Biochemist: The target is a LytTr DNA-binding domain-containing protein from Sphingobacteriaceae.

Target sequence: MKIRKDMNALIIAQEISESRNQETMRGTENHIFIRDTNVIRRLKLDDILFAEAMGDYVKLHTQEKLYAIHTKLKTVEERLPSCSFLRIHRSYIVALNKIDTFQGGSLQIGSRFLPVSDTYKKILNVRMNIL

Starting nanobody: QVKLEESGGGLVQAGGSLRLSCAASGSLDGLNVVGWFRQAPGKEREFVADIKLRSGSTYYADSVKGRFTIYRDNYKNTVYLQMNSLKPEDTAVYYCNAINYDRDKAYWGQGTQVTVSS

Co-folded model of the target and the binder:
């Protein structure tokens, strides 16, 4: 039963990705679908602050709620647009337009401070468009 | 131990086209994202486009949307950037970047020059 649910979630995610690519030609794509317990829920990309790996789950931190999704961080990275999101650490993906500060290998989003590993520092610096 | 080699740069008139190639010396099988960045003289390096190798999803900077297309050859270790309707503002050194999340590694190519004359 769990395996069958995981495969259905993968199929749904693939269909969403394909639909999103088609909608990109129309310029309307701004959401993803997640499996929130037994509910498939639409989530606005602009509401996502960062994703955090936690065991077998990824916590999507949003402006309103926290959602725990049974998936891997690299799978979440595959579904989030590179224009808006960047992986900064083996445990974190951030929304670029939500970063408040960056200092000493740590970035701040709201009240949270997140580490940036050396692997991603150059890419992050390029993506932040620093004067 | 992945090495990236860019090719396909050169001189082209405004309105023309070029196709850049990013060839990986090893297998693309460990790589999660391959992308292109560019750096014009006197400016900071900027994102151009990338492709997520598992899903095939592509993403573009606003300045190149509708003119550039990134894609992968499914049978080769190569990612391409087709650049159409080139403008003088596209003049830059173009760098390939690849990321392997499982090994926590990022790779950069040496760059290829693109020059668009008015």
């Amino acid at each position: 039963m769990k395996i069958r649910k995981d495969m259905n979630a993968l199929i749904i995610a693939q269909e969403i990705s394909e639909s999103r690519n088609q909608e990109t030609m129309r310029g309307t794509e701004n959401h993803i679908f997640i499996r929130d317990t037994n509910v498939i829920r639409r989530l606005k990309l602009d509401d996502i602050l960062f994703a955090e790996a936690m065991g077998d789950y990824v916590k999507l931190h949003t402006q309103e709620k926290l959602y725990a999704i049974h998936t891997k961080l690299k799978t979440v990275e595959e579904r989030l647009p590179s224009c808006s999101f960047l992986r900064i650490h083996r445990s974190y993906i951030v929304a670029l337009n939500k970063i408040d500060t960056f200092q000493g290998g740590s970035l701040q989003i709201g009240s949270r401070f997140l580490p940036v590993s050396d692997t991603y520092k150059k890419i992050l610096n390029v993506r932040m468009n620093i004067l | 131990q992945v090495k990236l080699e860019e090719s396909g740069g050169g001189l082209v008139q405004a309105g023309g086209s070029l196709r850049l190639s990013c060839a990986a010396s090893g297998s693309l099988d460990g790589l999660n994202v391959v992308g292109w960045f560019r750096q014009a003289p006197g400016k900071e390096r900027e994102f151009v486009a990338d492709i997520k190798l598992r899903s095939g999803s592509t993403y573009y900077a606003d300045s190149v949307k509708g003119r550039f297309t990134i894609y992968r050859d499914n049978y080769k270790n190569t990612v391409y950037l087709q650049m159409n309707s080139l403008k003088p503002e596209d003049t830059a050194v173009y760098y390939c970047n690849a990321i392997n999340y499982d090994r926590d590694k990022a790779y950069w190519g040496q760059g290829t020059q693109v020059t668009v004359s008015s």

Structural biologist: All structures and outcomes here are computed predictions, unconfirmed by experiment.

Biochemist: Numbering each chain sequentially, what does the nanobody mutation Y101Q do?

Structural biologist: Y101, in CDR3, hydrogen-bonds to the target's E77 and rests against E77, R87 and Y120. The candidate comes out far behind in the prediction, with no reliable placement on the target. Glutamine probably cannot replace the ring's broad packing surface.

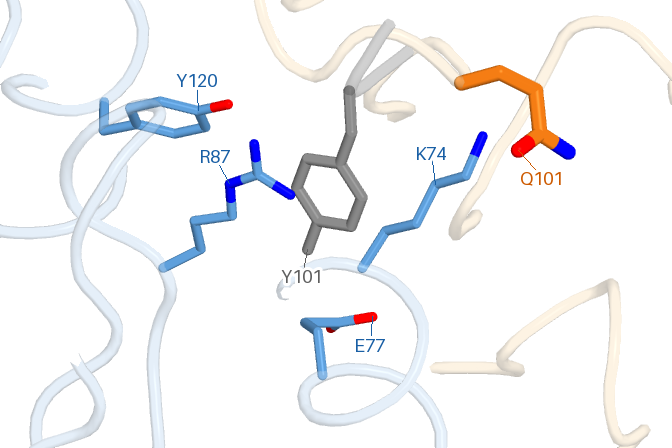
Y101Q overlaid on the earlier pose, with the old side chain gray, the new one orange, and target K74, E77, R87 and Y120 blue. Only one of the repeated predictions is pictured each time, with dashes for its possible hydrogen bonds; the text counts only contacts that most of the models share.

Biochemist: What about R54K+I99R?

Structural biologist: R54 in CDR2 grazes target E78, while I99 in CDR3 lies against target I123. The pair outperforms the start in silico and becomes the baseline. K54 remains marginal, but R99 keeps I123 and reaches target Y120, which the nanobody's D104 now also packs against. Arginine's longer reach may help, though neither mutation is tested alone.

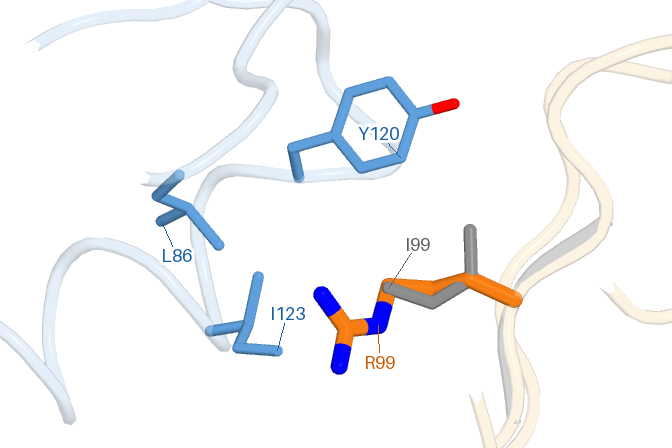
I99R near target L86, Y120 and I123, with the old binder overlaid on the new pose.

Biochemist: How does N32R+S55T fare?

Structural biologist: N32 in CDR1 brushes target K74 and E78, and S55 in CDR2 hydrogen-bonds to E78 through both backbone and side chain. The calculation strongly disfavors this candidate and finds no dependable pose. Arginine might repel K74, or threonine's methyl group might crowd E78.

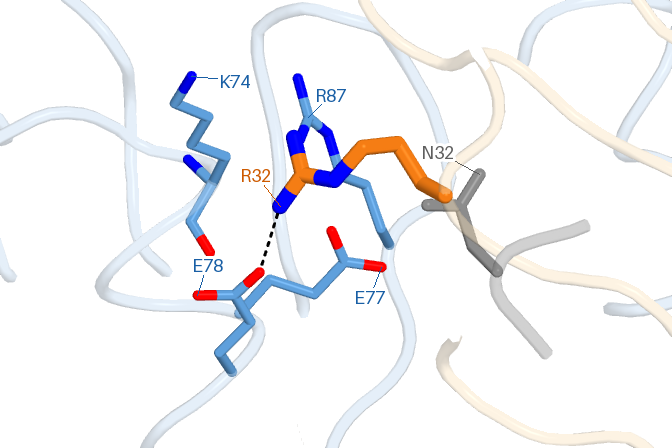
N32R beside target K74, E77, E78 and R87.

Biochemist: And Y101N?

Structural biologist: This replaces the tyrosine lying against target E77, R87 and Y120. It underperforms the baseline by a wide margin in silico. The pose is too uncertain to read, but asparagine is presumably too small to span those residues.

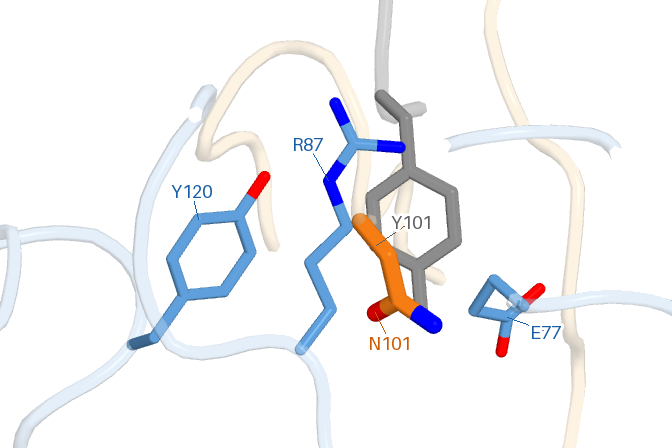
Y101N overlaid on the earlier pose, near target E77, R87 and Y120.

Biochemist: What happens with D104E?

Structural biologist: D104 in CDR3 makes a backbone hydrogen bond to target T119, and both bonds to and leans on target Y120. The mutation falls far behind in the prediction, leaving no trustworthy complex. Since the charge is unchanged, the extra methylene may push the carboxylate out of position.

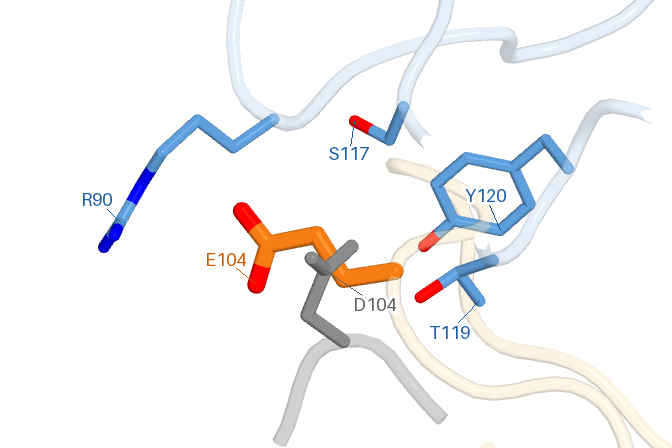
D104E overlaid on the earlier pose, near target R90, S117, T119 and Y120.

Biochemist: What does S55Y+Y59F do?

Structural biologist: Both sit in CDR2, where S55 bonds to target E78 and Y59 covers target P81 and S82. The pair is heavily disfavored by the calculation, and no clear binding mode emerges. A bulky ring may not fit at 55, though losing the hydroxyl at 59 could also matter.

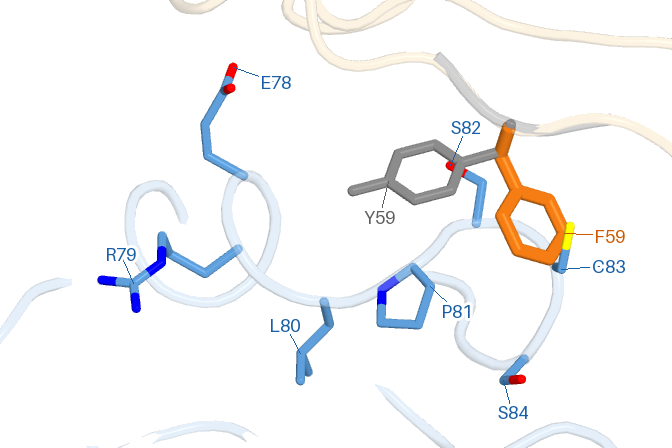
Y59F overlaid on the earlier pose, along the target stretch from E78 to S84.

Biochemist: And Y59T alone?

Structural biologist: That removes the ring from target P81 and S82, and the candidate underperforms the baseline in silico. T59 touches target S82 and C83 but loses P81. In the nanobody framework, F37 also loses target R127, and W108 loses target I123. Aromatic rings sit well on proline, so the tyrosine may help seat this whole face.

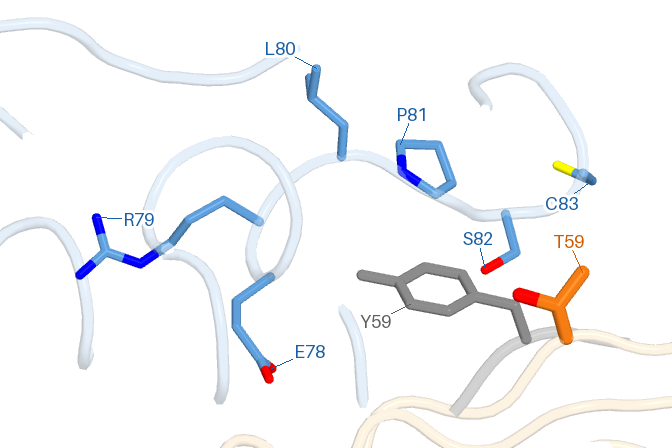
Y59T near target P81, S82 and C83.

Biochemist: How about Y101D+D104Y?

Structural biologist: This swaps two CDR3 residues, the tyrosine facing target E77, R87 and Y120 and the aspartate bonded to target T119 and Y120. The prediction puts it far behind, without a credible pose. The ring and the acid apparently cannot trade places, although either mutation could be responsible.

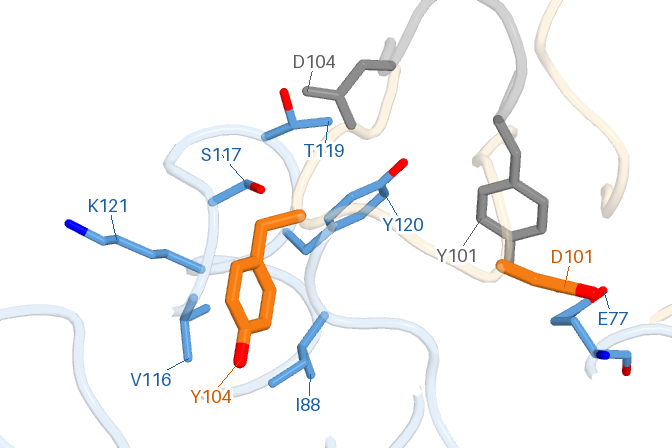
Y101D+D104Y overlaid on the earlier pose, near target E77, S117, T119 and Y120.

Biochemist: What comes of N32Y+K54S?

Structural biologist: N32 only skims target K74 and E78, and K54 lightly meets E78. The calculation disfavors the pair sharply and cannot place it with confidence. Such faint original contacts do not explain so large a drop.

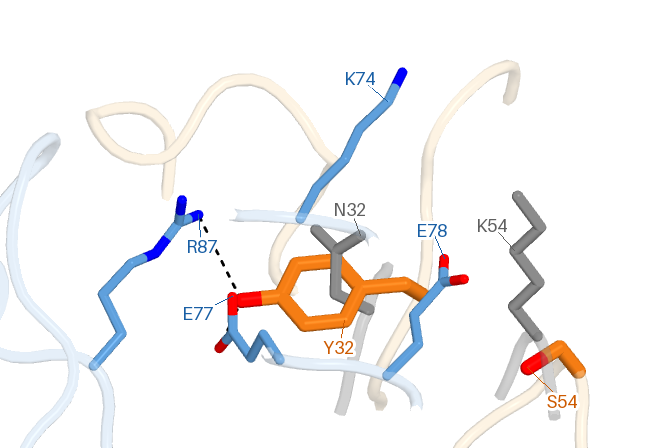
N32Y+K54S with target K74, E77, E78 and R87.

Biochemist: What about S55A?

Structural biologist: S55 holds target E78 through its backbone and its hydroxyl. The candidate comes out about level in the prediction, so the baseline keeps serine. A55 retains the backbone bond, and the nanobody's K52 gains packing against target E77. The hydroxyl therefore looks dispensable, and small size may matter more.

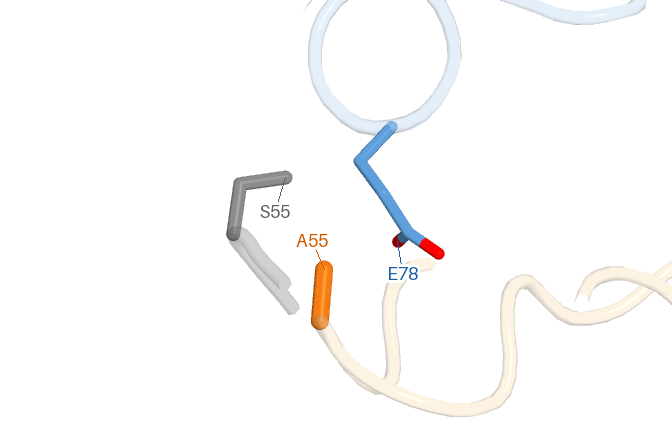
S55A beside target E78.

Biochemist: And S57R?

Structural biologist: S57, in CDR2, has no consistent contact with the target. The mutation is favored by the calculation and joins the baseline. R57 sits near target R79, a like charge, while the nanobody's K52 gains packing on target E77 and its D104 loses packing on target Y120. These contacts do not readily explain the gain.

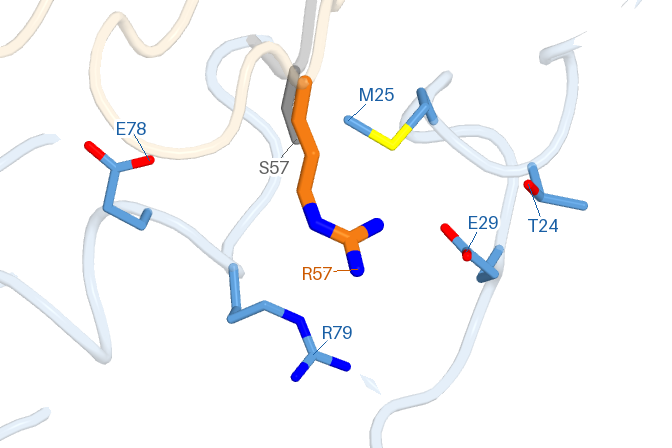
S57R among target T24, M25, E29, E78 and R79.

Biochemist: How does L53M+A106V do?

Structural biologist: L53 in CDR2 hardly reaches target E78, and A106 in CDR3 just grazes target T119. This candidate comes out ahead in the prediction, and both mutations carry forward. M53 stays peripheral, whereas V106 makes a backbone hydrogen bond to T119 and nestles against target Y120. The nanobody's D104 regains its packing on that ring as R99 gives it up. Valine's added nonpolar surface is a plausible reason, but its effect cannot be separated from methionine's.

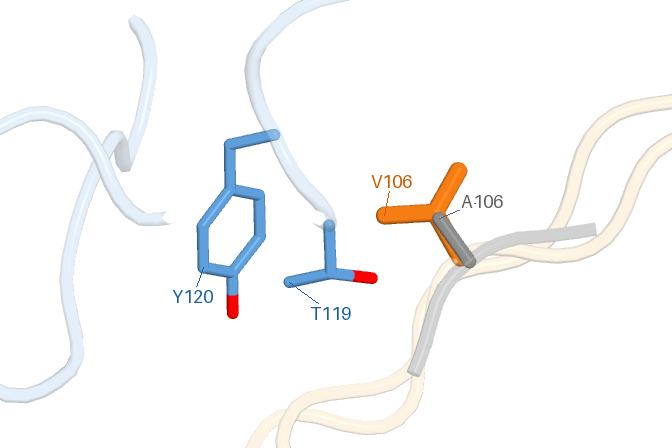
A106V beside target T119 and Y120.

Biochemist: What happens with N32S+K52Y?

Structural biologist: N32 lies at the edge of target K74 and E78. K52, in CDR2, forms a salt bridge with target E77, hydrogen-bonds to S82 and the backbone of E77 and L80, and lies along E77 and E78. In silico, the pair greatly underperforms the baseline.

The pose shifts and S32 has no lasting contact. Y52 still hydrogen-bonds to E77 and packs nearby, but cannot form the salt bridge. The nanobody's K54 and S55 lose the backbone bonds they make to E78 in the baseline, although its D104 gains a salt bridge with target R90. Losing lysine's charge beside an acidic patch is a likely cost, with N32S possibly contributing.

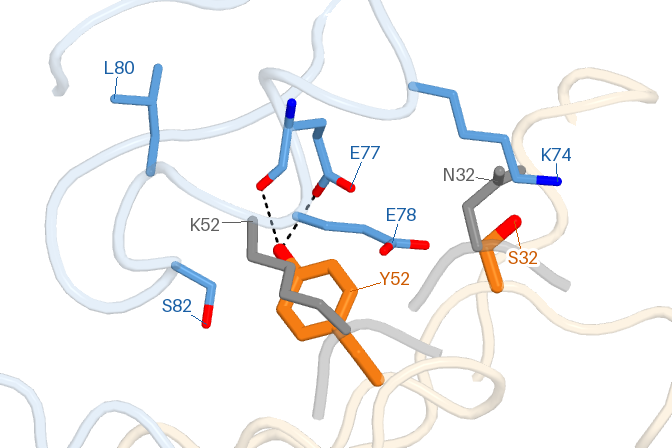
N32S+K52Y with target K74, E77, E78, L80 and S82.

Biochemist: What about R99Y+Y101R?

Structural biologist: R99 rests on target I123, and Y101 on target E77, R87 and Y120. The exchange is strongly disfavored by the calculation, and its placement is unresolved. Arginine at 101 would bring positive charge near target K74 and R87 while removing the ring, but tyrosine at 99 may also fit poorly.

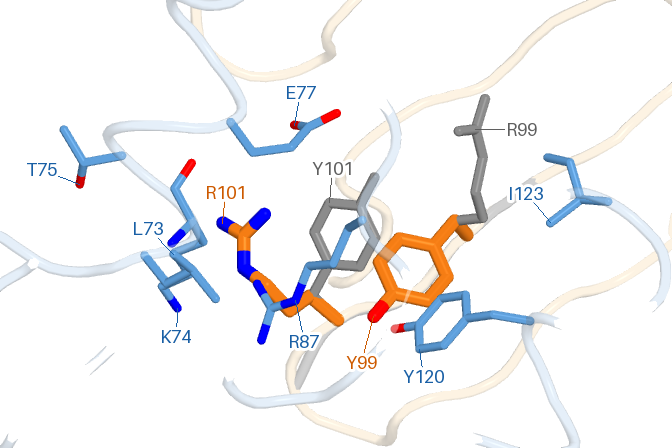
R99Y+Y101R overlaid on the earlier pose, near target K74, E77, R87, Y120 and I123.

Biochemist: And N32Q+Y101D?

Structural biologist: N32 brushes target K74 and E78, while Y101 bonds to target E77 and fits against R87 and Y120. The candidate lands far behind in the prediction. Q32 makes only glancing contacts. D101 forms a salt bridge with R87 and a hydrogen bond to Y120, but sits near the negative E77.

Elsewhere, the nanobody's R99 gains a salt bridge with E77, its K52 loses packing there, and its D104 trades Y120 for a bond to target S117. The new polar contacts seemingly fail to offset lost packing and repulsion, though N32Q may play a part.

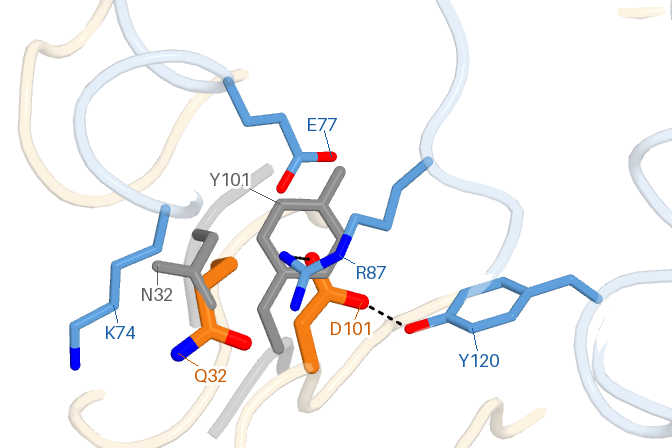
N32Q+Y101D with target K74, E77, R87 and Y120.

Biochemist: What does Y101Q do on the current baseline?

Structural biologist: Y101 still bonds to target E77 and contacts R87 and Y120. Once more the mutation underperforms severely in silico. In a shifted pose, Q101 lies against target K74 and R87 and makes a backbone hydrogen bond to R87, while the nanobody's K52 loses its salt bridge and packing with E77. This suggests that the tyrosine also helps keep CDR2 in register.

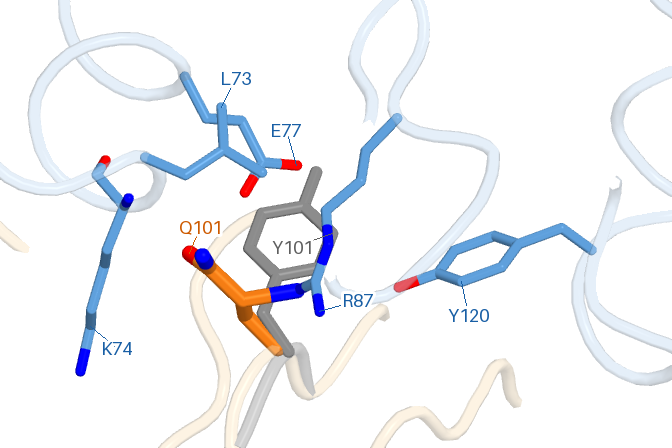
Y101Q near target K74, E77, R87 and Y120, with the old binder overlaid on the new pose.

Biochemist: Which design is best overall?

Structural biologist: The one carrying L53M+R54K+S57R+I99R+A106V, which comes out far ahead of the start in the prediction, with a confidently modelled interface. In that complex, R57 also forms a salt bridge with target E29, which may offset its closeness to target R79.

Final sequence: QVKLEESGGGLVQAGGSLRLSCAASGSLDGLNVVGWFRQAPGKEREFVADIKMKSGRTYYADSVKGRFTIYRDNYKNTVYLQMNSLKPEDTAVYYCNARNYDRDKVYWGQGTQVTVSS

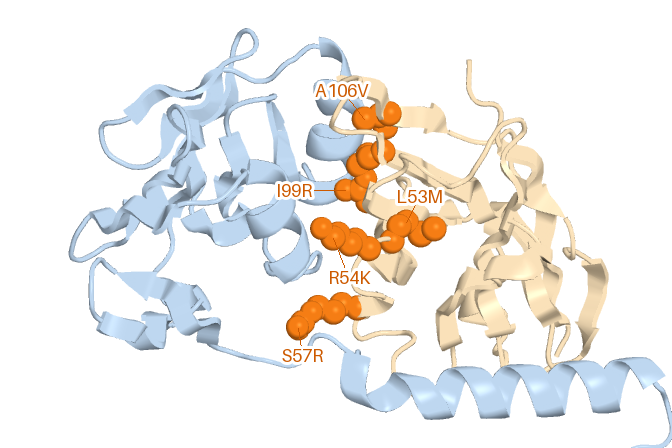
The final complex, with the target pale blue, the binder pale orange and the side chains that differ from the start as orange spheres.

Biochemist: So what does this target want from a binder?

Structural biologist: The predictions most clearly favor tyrosine at nanobody position 101, against target E77, R87 and Y120. Nearby in CDR3, they favor a short acid at 104 facing target T119 and Y120. Valine at 106 on that same patch and arginine at 99 on target I123 both belong to favored pairs. In CDR2, the preferred pattern is lysine at 52 for target E77, a small residue at 55 beside target E78, arginine at 57, and tyrosine at 59 over target P81 and S82.

The nanobody's D102 pairs with target K74, and its framework aromatics F37, F47 and W108 cover the target helix from K122 to R127, though no mutation tests these positions.

The predictions argue against trading the rings at 101 or 59 for smaller polar groups, or lengthening the acid at 104. Less certainly, because the mutations come in pairs, they also discourage replacing K52, enlarging position 55 or altering N32.